# Interface mutations in a minibinder against Ethylene-overproduction protein 1-like

The target, Ethylene-overproduction protein 1-like from Mesangiospermae (possibly a single domain of it), had the sequence: MATLLDPLRTYPYRYRAAVLMDDHKETEAIEELSKALAFKPDLQLLHLRAAFYDSMGVSAEAIRDCKAALSLDPNQKDSIDLYNKARDPQP

The starting minibinder, of 86 residues, had the sequence: SLMEGMVRLIVRSLIRNAPTEESRRRLRAMSPDEIADIIERIADDNDDLDDDALIRKLEAAFGPVGPRTIIQAKIYFDYRRELRAQ

Predicted complex (target, then binder):
């Protein structure tokens, strides 16, 4: 199957990665998102990869992706919240 | 459809990743179709709520929800909002 990156088709990639994460295929989930991001930076894909890194306990990578998402949209609430969470784990 | 697929996968994740015996008990008492209907109704009836409020509605219906399921649910809610905006 030819894989074409289309901005309107980010949701299938996002969802496929989420299913992989749910199956504990963490490396494959990150790889899926990274392949899509290599073609085009995307706010939603960056935020999702950050959320996956955070759920894996890998805060440095989560923070890096949150910063990248915030450089595209400084006011994105979900990325702000995740950035703050990843930097300052709450009780 | 993609939306139907998302709901089915959320149902699968809810059942597989239920973090407490309360959640597992509630989910076992329902068929997958009944669980899917509740998810869709929450999304339909609350299109003005943010994701955190929508997750609280899921937890009211099914008990505590695991973090991987929350990720899938947020993607679904975001997709629904995107389709509405079309």
């Amino acid at each position: 199957m030819a894989t074409l990156l289309d901005p309107l088709r980010t949701y299938p990639y996002r969802y496929r990665a989420a299913v992989l994460m749910d199956d504990h295929k963490e490396t494959e989930a990150i790889e899926e998102l990274s392949k899509a991001l290599a073609f085009k930076p995307d706010l939603q894909l960056l935020h999702l990869r950050a959320a996956f890194y955070d759920s894996m306990g890998v805060s440095a990578e989560a923070i890096r992706d949150c910063k990248a998402a915030l450089s595209l949209d400084p006011n994105q609430k979900d990325s702000i919240d995740l950035y703050n969470k990843a930097r300052d784990p709450q009780p | 459809s993609l939306m139907e697929g998302m709901v089915r996968l959320i149902v699968r994740s809810l059942i597989r990743n239920a973090p407490t015996e309360e959640s597992r008990r509630r989910l076992r008492a329902m068929s997958p179709d009944e669980i899917a209907d509740i998810i869709e109704r929450i999304a339909d009836d609350n299109d003005d709520l943010d994701d955190d409020a929508l997750i609280r509605k899921l937890e009211a219906a099914f008990g505590p929800v695991g973090p991987r399921t929350i990720i899938q649910a947020k993607i679904y809610f975001d997709y629904r909002r995107e389709l509405r905006a079309q």

The site was largely helical. Target Tyr11, Tyr15, Ala18, Val19, Met21, Leu48 and Phe52 formed a hydrophobic surface, bordered by target Arg14 and by an acidic patch of target Asp22, Asp23 and Glu26. The binder engaged it mainly through helices 1 and 5.

Every structure and binding outcome described here was predicted by computation rather than measured. Each variant was compared with the parent sequence, meaning the best design at that point. Residues belong to the binder unless assigned to the target.

## Variant 1

Gly5, which only grazed target Tyr15 from helix 1, was mutated to Ala. Predicted binding was essentially unchanged, and the parent sequence was kept. Ala5 made no persistent target contact, so its added methyl group probably had little to contribute.

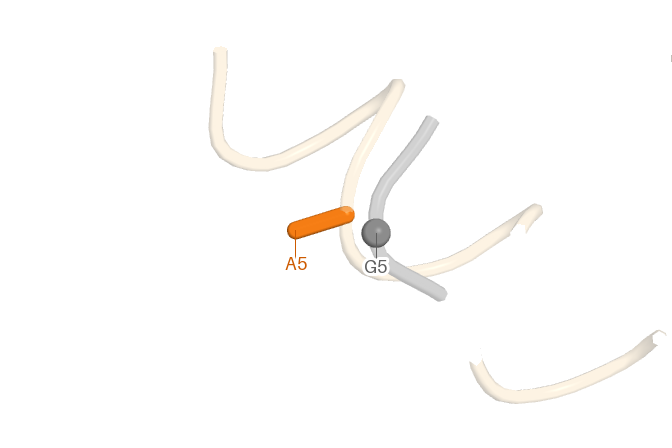
Gly5 to Ala, with the old side chain gray and the new one orange; target residues, blue in close-ups, are too distant to appear here. Throughout, dashed lines are the polar contacts of just the one model drawn; the description keeps to bonds found in a majority of the models.

## Variant 2

This variant combined Arg16 to Lys, Asp78 to His and Tyr79 to Glu. Arg16 had formed a salt bridge with target Asp23 and Asp78 another with target Arg14, while Asp78 and Tyr79 both lay against target Tyr11.

The predicted effect was strongly negative. The binder could not be placed reliably, leaving no new contacts to interpret. Losing a charge pair and replacing an aromatic ring with a carboxylate were plausible causes.

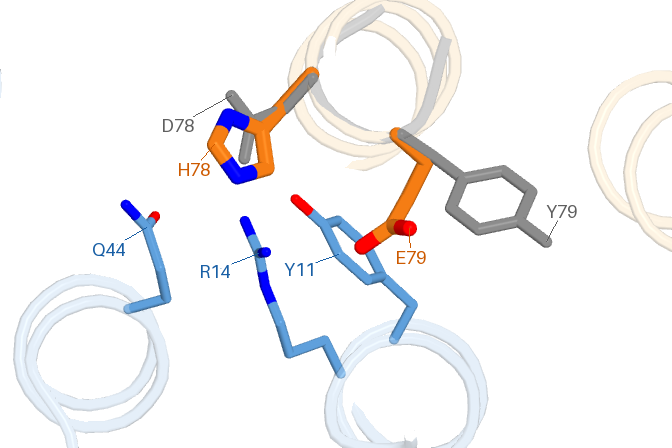
Asp78 to His and Tyr79 to Glu, overlaid on the parent's pose beside target Tyr11, Arg14 and Gln44.

## Variant 3

Ser13 to Lys was paired with Arg68 to Val. Ser13 had hydrogen-bonded to target Asp22. Arg68, in helix 5, had touched target Met21 and Asp22, bonded to the former's backbone and paired with target Glu26.

Predicted binding was reduced, and no dependable binding orientation emerged. Valine cannot reproduce arginine's reach or polar bonds, although Lys13 may also have contributed.

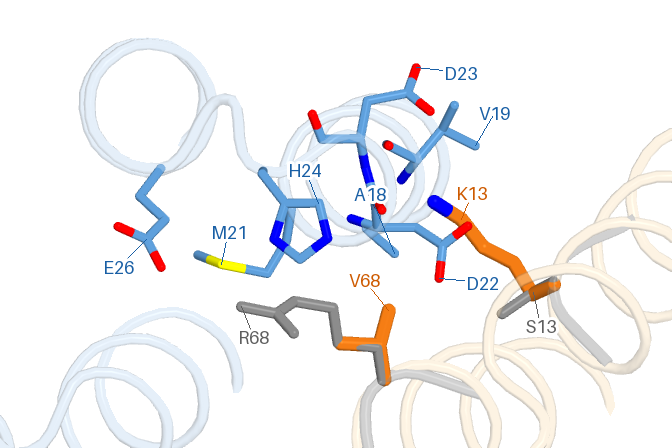
Arg68 to Val and Ser13 to Lys, overlaid on the parent's pose near target Met21, Asp22 and Glu26.

## Variant 4

The mutations were Ser13 to Ala, Arg24 to Lys and Gln72 to Leu. Ser13 had bonded to target Asp22, Gln72 in helix 5 had rested on target Ala18, and Arg24 in helix 2 had no lasting target contact.

The predicted effect was about neutral, and none was retained. Leu72 covered target Tyr15, Ala18 and Asp22, but the serine's hydrogen bond disappeared, as did that from Arg68 to target Met21. Added packing may have offset these losses.

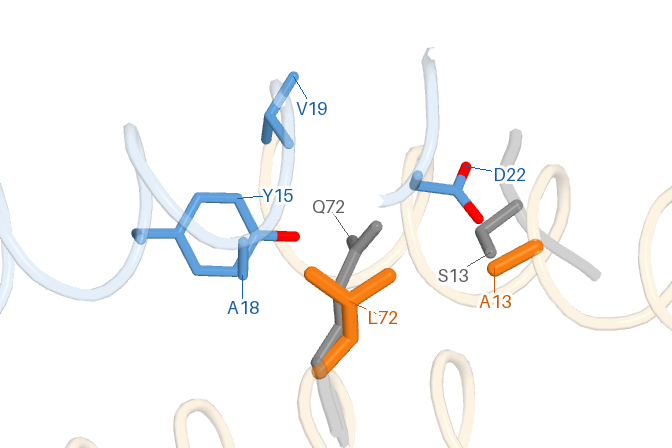
Gln72 to Leu and Ser13 to Ala, with target Tyr15, Ala18, Val19 and Asp22.

## Variant 5

Gln72 to Ile and Tyr79 to Phe altered two helix 5 residues that had contacted target Ala18 and Tyr11, respectively.

The modelled interface improved greatly, and both mutations entered the parent sequence. Ile72 lay against target Ala18 and Asp22, and Phe79 against target Pro7 and Tyr11. Leu2 and Met6 also engaged target Tyr11, though some packing elsewhere was lost. Removing polar groups probably suited this largely hydrophobic surface, but the two contributions could not be separated.

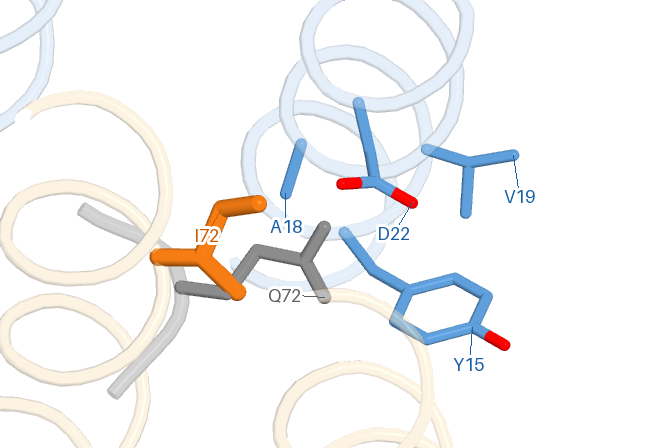
Gln72 to Ile, with target Tyr15, Ala18, Val19 and Asp22.

## Variant 6

Ser13 to Tyr accompanied Glu82 to Leu. Ser13 had bonded to target Asp22, while Glu82, in helix 5, had touched target Pro7 and formed a salt bridge with target Arg14.

Predicted binding was reduced. Tyr13 bonded to the backbone of target Ala18 and Asp22, and Leu82 met target Leu4, Pro7 and Leu8. However, the bridge to target Arg14 vanished, along with those from Arg12 and Arg16 to target Asp23. The new contacts apparently did not compensate.

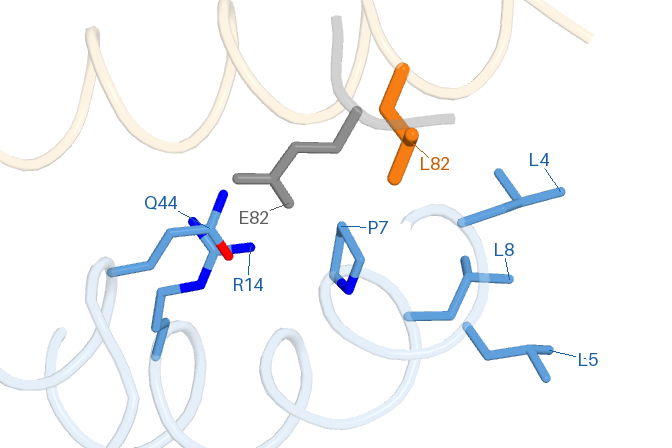
Glu82 to Leu, with target Leu4, Pro7, Leu8 and Arg14.

## Variant 7

Ile42 to Val, Asp51 to Asn and Pro67 to Arg were introduced in helices 3, 4 and 5. Neither Ile42 nor Pro67 had consistently contacted the target, whereas Asp51 had sat near the like charge of target Asp78.

The predicted effect was positive, and all three were carried forward. Asn51 hydrogen-bonded to target Asp78, Arg67 met target Ser55 and bonded to its backbone, and Val42 stayed out of the interface. Relief of repulsion and the arginine's reach were both plausible contributors.

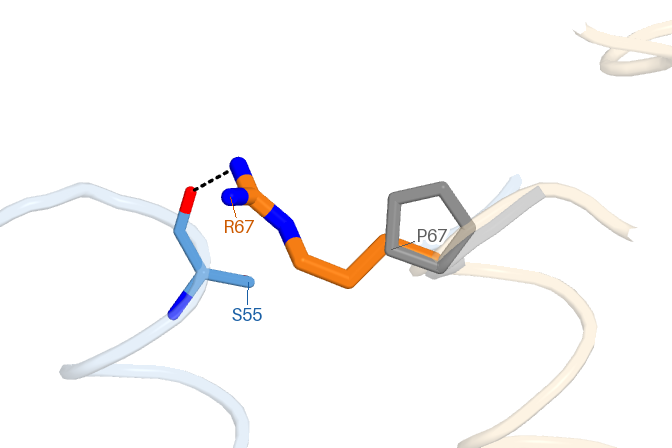
Pro67 to Arg, with target Ser55.

## Variant 8

This variant carried Leu9 to Met, Arg68 to Gln and Phe79 to Tyr. Leu9 had contacted target Ala18 and Val19, Arg68 had bonded to target Met21, His24 and Glu26, and Phe79 had touched target Pro7 and Tyr11.

The modelled interface deteriorated sharply. Met9 additionally reached target Tyr15, but Gln68 only brushed the target, Tyr79 lost target Pro7, and Leu2 and Asn51 lost hydrogen bonds. The missing arginine and the restored hydroxyl may both have been costly.

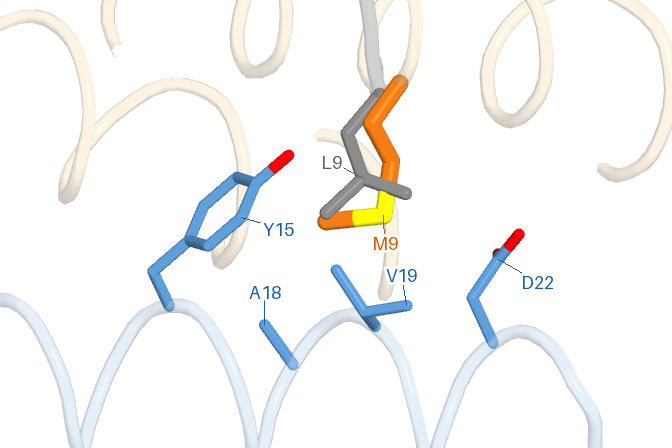
Leu9 to Met, with target Tyr15, Ala18, Val19 and Asp22.

## Variant 9

Helix 5 received Arg68 to Leu, Ile72 to His and Glu82 to Ala. Among their contacts, Arg68 and Glu82 had paired with target Glu26 and Arg14, and Ile72 had rested on target Ala18 and Asp22.

Predicted binding was greatly reduced, and the binder's position became uncertain. Removing both salt bridges while making position 72 more polar probably left the helix poorly anchored.

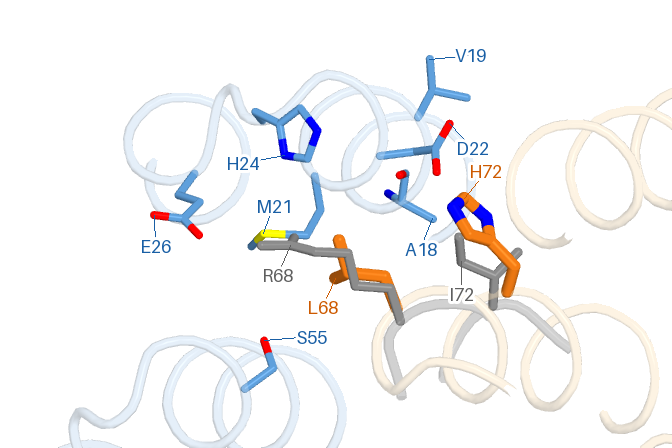
Arg68 to Leu and Ile72 to His, with target Ala18, Met21, Asp22, His24 and Glu26.

## Variant 10

Arg12 to Glu, Asn17 to Thr and Glu82 to Asp were made together. Arg12 had bridged to target Asp22 and Asp23, Asn17 had bonded to target Asp22, and Glu82 had engaged target Pro7 and Arg14.

A large negative effect was predicted, without a trustworthy model of the complex. Glu12 would be expected to repel the acidic patch, though the two shortened side chains may also have mattered.

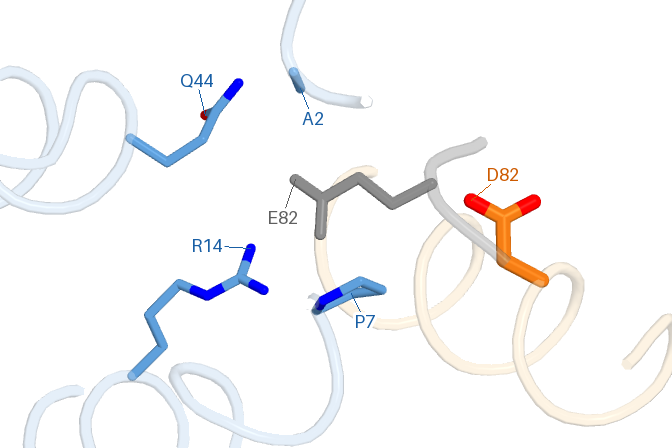
Glu82 to Asp, overlaid on the parent's pose near target Pro7, Arg14 and Gln44.

## Variant 11

Glu82 to Ala was tested alone, replacing the side chain that had touched target Pro7 and paired with target Arg14.

The modelled interface deteriorated severely. Ala82 contacted only target Leu8, Phe79 left target Pro7, and Arg67 and Arg68 lost their bonds to the target backbone. This suggested that a long side chain with a charged partner at position 82 helped to seat the whole of helix 5.

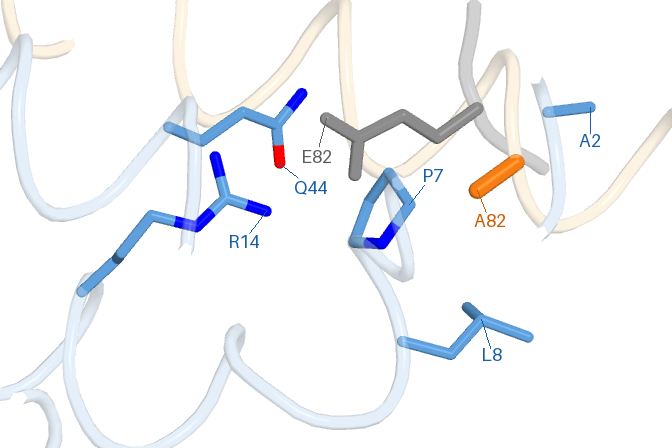
Glu82 to Ala, with target Pro7, Leu8 and Arg14.

## Variant 12

The mutations were Arg68 to Ile, Glu82 to Gln and Leu83 to Thr. Arg68 had bonded to target Met21, His24 and Glu26, and Glu82 to target Arg14, while Leu83 had scarcely reached target Leu8.

Predicted binding was much reduced. Ile68 and Gln82 kept only packing, against target Met21 and Pro7 respectively, and Thr83 remained marginal. Since glutamine preserves glutamate's length, the lost charges at positions 68 and 82 were a likely explanation.

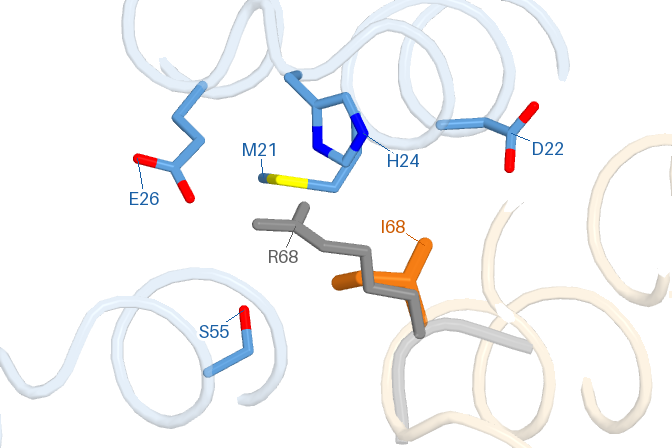
Arg68 to Ile, with target Met21, His24 and Glu26.

## Variant 13

Ile72 to Val removed one carbon from the side chain lying against target Ala18 and Asp22.

The predicted effect was negative. Val72 only skimmed target Ala18, and Arg67 disengaged from target Ser55. Valine was probably too short to fill the space opposite the small alanine.

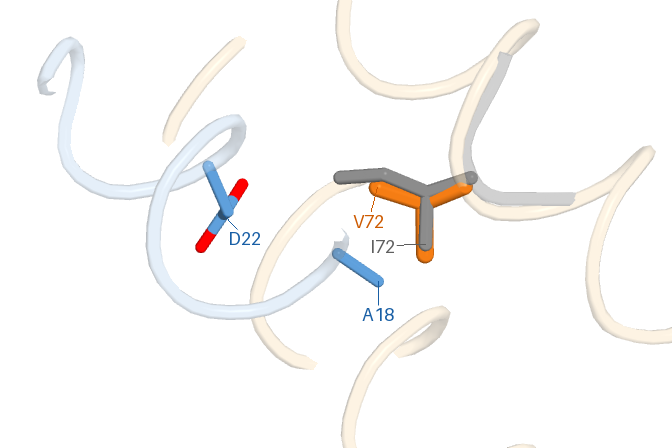
Ile72 to Val, with target Ala18 and Asp22.

## Variant 14

Arg12 to Gln, Arg67 to Trp and Glu82 to Tyr replaced three charged residues. Arg12 had paired with target Asp22 and Asp23, Arg67 had bonded to target Ser55, and Glu82 had bridged to target Arg14.

Predicted binding was strongly reduced, and the binder shifted on the target. Gln12 lost regular contact, Trp67 lay on target Met21 and Ser55, and Tyr82 on target Pro7. Aromatic packing seemed a poor substitute for the polar bonds.

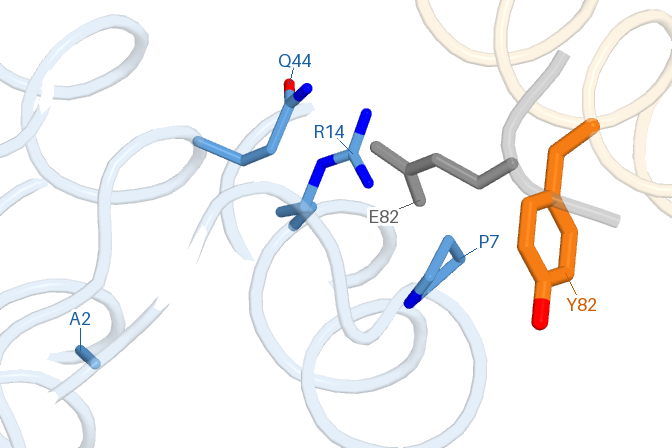
Glu82 to Tyr, with target Pro7, Arg14 and Gln44.

## Variant 15

Asp52 to Glu was combined with Phe79 to Val. Asp52, in helix 4, had paired with target Lys77 while lying near target Asp78 and Asp81. Phe79 had spanned target Pro7 and Tyr11.

The modelled interface deteriorated. Glu52 lost the salt bridge but kept its acidic neighbours, and Val79 reached only target Tyr11. Either uncompensated repulsion or diminished packing could have been responsible.

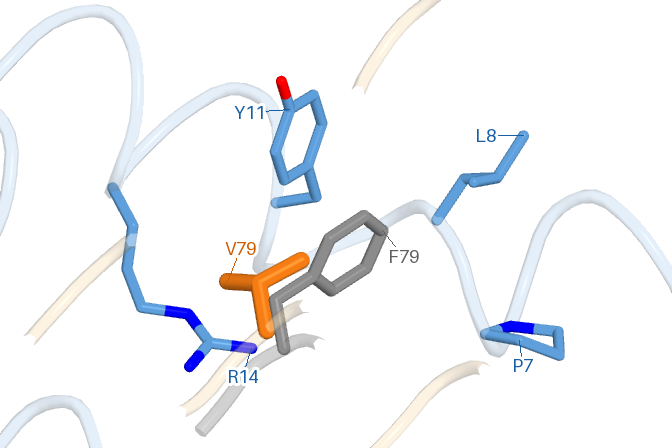
Phe79 to Val, with target Pro7, Leu8, Tyr11 and Arg14.

## Variant 16

This variant introduced Arg67 to Lys, Ile75 to Ala and Glu82 to Arg. Arg67 had bonded to target Ser55, Ile75 had contacted target Arg14 and Leu48, and Glu82 had engaged target Pro7 and Arg14.

Predicted binding was about unchanged, so the parent sequence stood. Lys67 approached target Lys85, and Ala75 retained target Leu48. Although close to target Arg14, Arg82 touched target Pro7 and Gln44 and formed a salt bridge with target Asp42. This alternative partner may explain why charge reversal was tolerated in this combination.

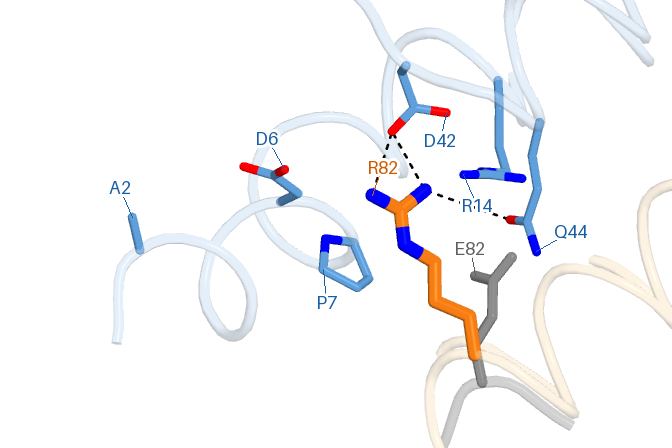
Glu82 to Arg, with target Pro7, Arg14, Asp42 and Gln44.

## Variant 17

Arg12 to Lys came with Phe79 to Met. Arg12 had bridged to target Asp22 and Asp23, and Phe79 had covered target Pro7 and Tyr11.

The predicted effect was roughly neutral, and neither was adopted. Lys12 still paired with target Asp22, while Met79 lay against target Tyr11 and Arg14, with a backbone hydrogen bond to the former. Preserving positive charge and hydrophobic bulk apparently sufficed.

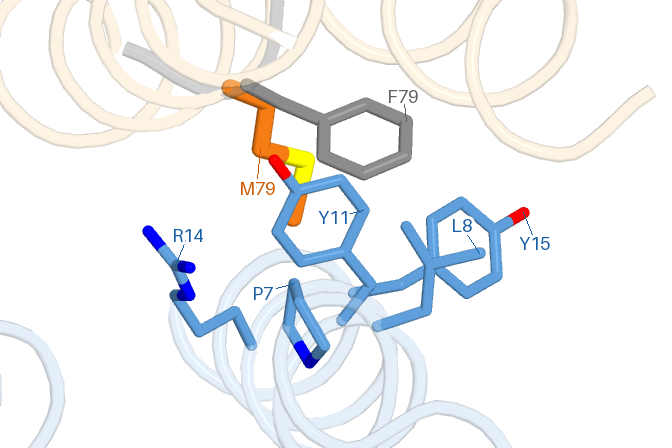
Phe79 to Met, with target Pro7, Tyr11 and Arg14.

## Variant 18

Asn17 to Arg changed a single helix 1 residue, which had hydrogen-bonded to target Asp22.

Predicted binding was improved, and the variant became the parent sequence. Arg17 formed a salt bridge with target Asp22 and bonded to the backbone of target Met21 and Asp22. Arg67 and Arg68 exchanged earlier hydrogen bonds for a bridge to target Asp54 and bonds to target Ser55, respectively. A longer, positive side chain probably complemented the acidic patch more fully.

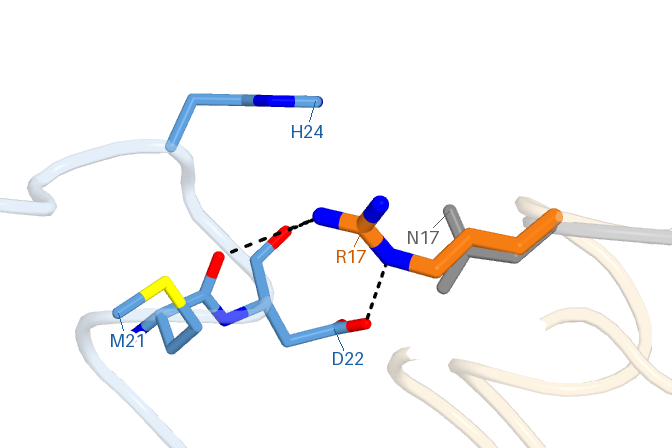
Asn17 to Arg, with target Met21, Asp22 and His24.

## Variant 19

Arg68 to Ser was made alone. The arginine had lain against target Met21, paired with target Glu26 and hydrogen-bonded to target Ser55.

The modelled interface deteriorated, and the mutation was discarded. Ser68 made only a glancing contact with target Asp22, suggesting that this position needed arginine's reach and polar tip to span the surrounding residues.

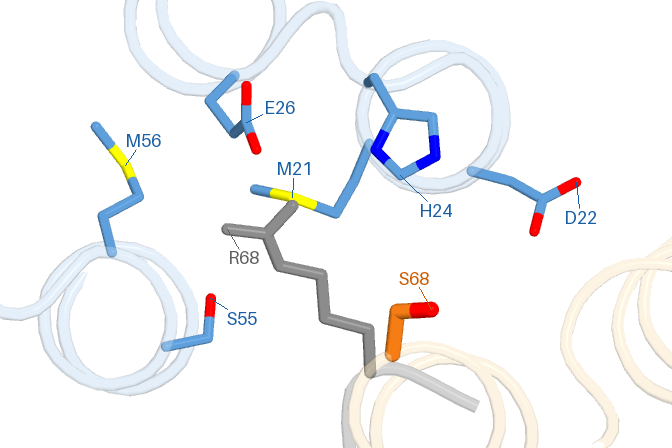
Arg68 to Ser, with target Met21, Asp22, Glu26 and Ser55.

## The final design and the target's preferences

Variant 18 was the best design overall, with greatly improved predicted binding relative to the start. It carried Asn17 to Arg, Ile42 to Val, Asp51 to Asn, Pro67 to Arg, Gln72 to Ile and Tyr79 to Phe, and its interface was modelled with confidence.

Its sequence was: SLMEGMVRLIVRSLIRRAPTEESRRRLRAMSPDEIADIIERVADDNDDLDNDALIRKLEAAFGPVGRRTIIIAKIYFDFRRELRAQ

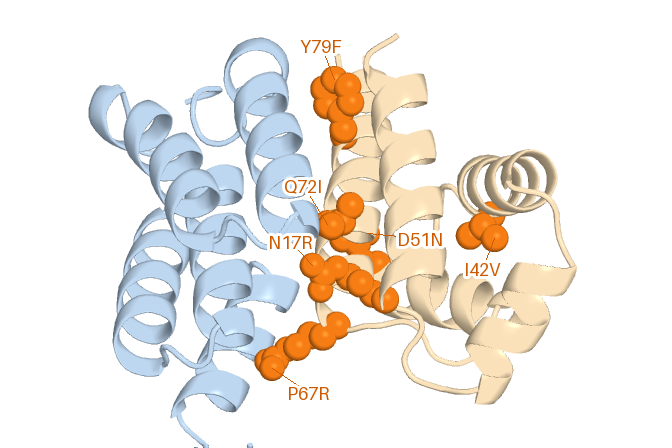
The final complex, with the target pale blue, the binder pale orange and side chains differing from the start as orange spheres.

The predictions favored a hydrophobic centre, in which Leu2, Met6, Leu9, Ile71, Ile72, Ile75 and Phe79 covered the surface around target Tyr11, Tyr15, Ala18, Leu48 and Phe52. Position 72 preferred isoleucine to the smaller valine. Position 79 suited a large nonpolar residue, either phenylalanine or, in one combination, methionine.

Around this centre, they favored complementary charges: Arg12, Arg16 and Arg17 facing target Asp22 and Asp23, Arg67 facing target Asp54, and Arg68 reaching target Glu26 and Ser55. Position 82 did best with a long side chain that found a salt bridge, as glutamate did with target Arg14 and, in one combination, arginine did with target Asp42. Neutral Asn51 appeared to suit target Asp78, although it was never tested alone.

The predictions argued against shortening positions 68, 72 and 82, each shown by a single mutation. Less directly, they disfavored acidic residues at positions 12 and 79, and the exchange of peripheral salt bridges for hydrophobic contacts.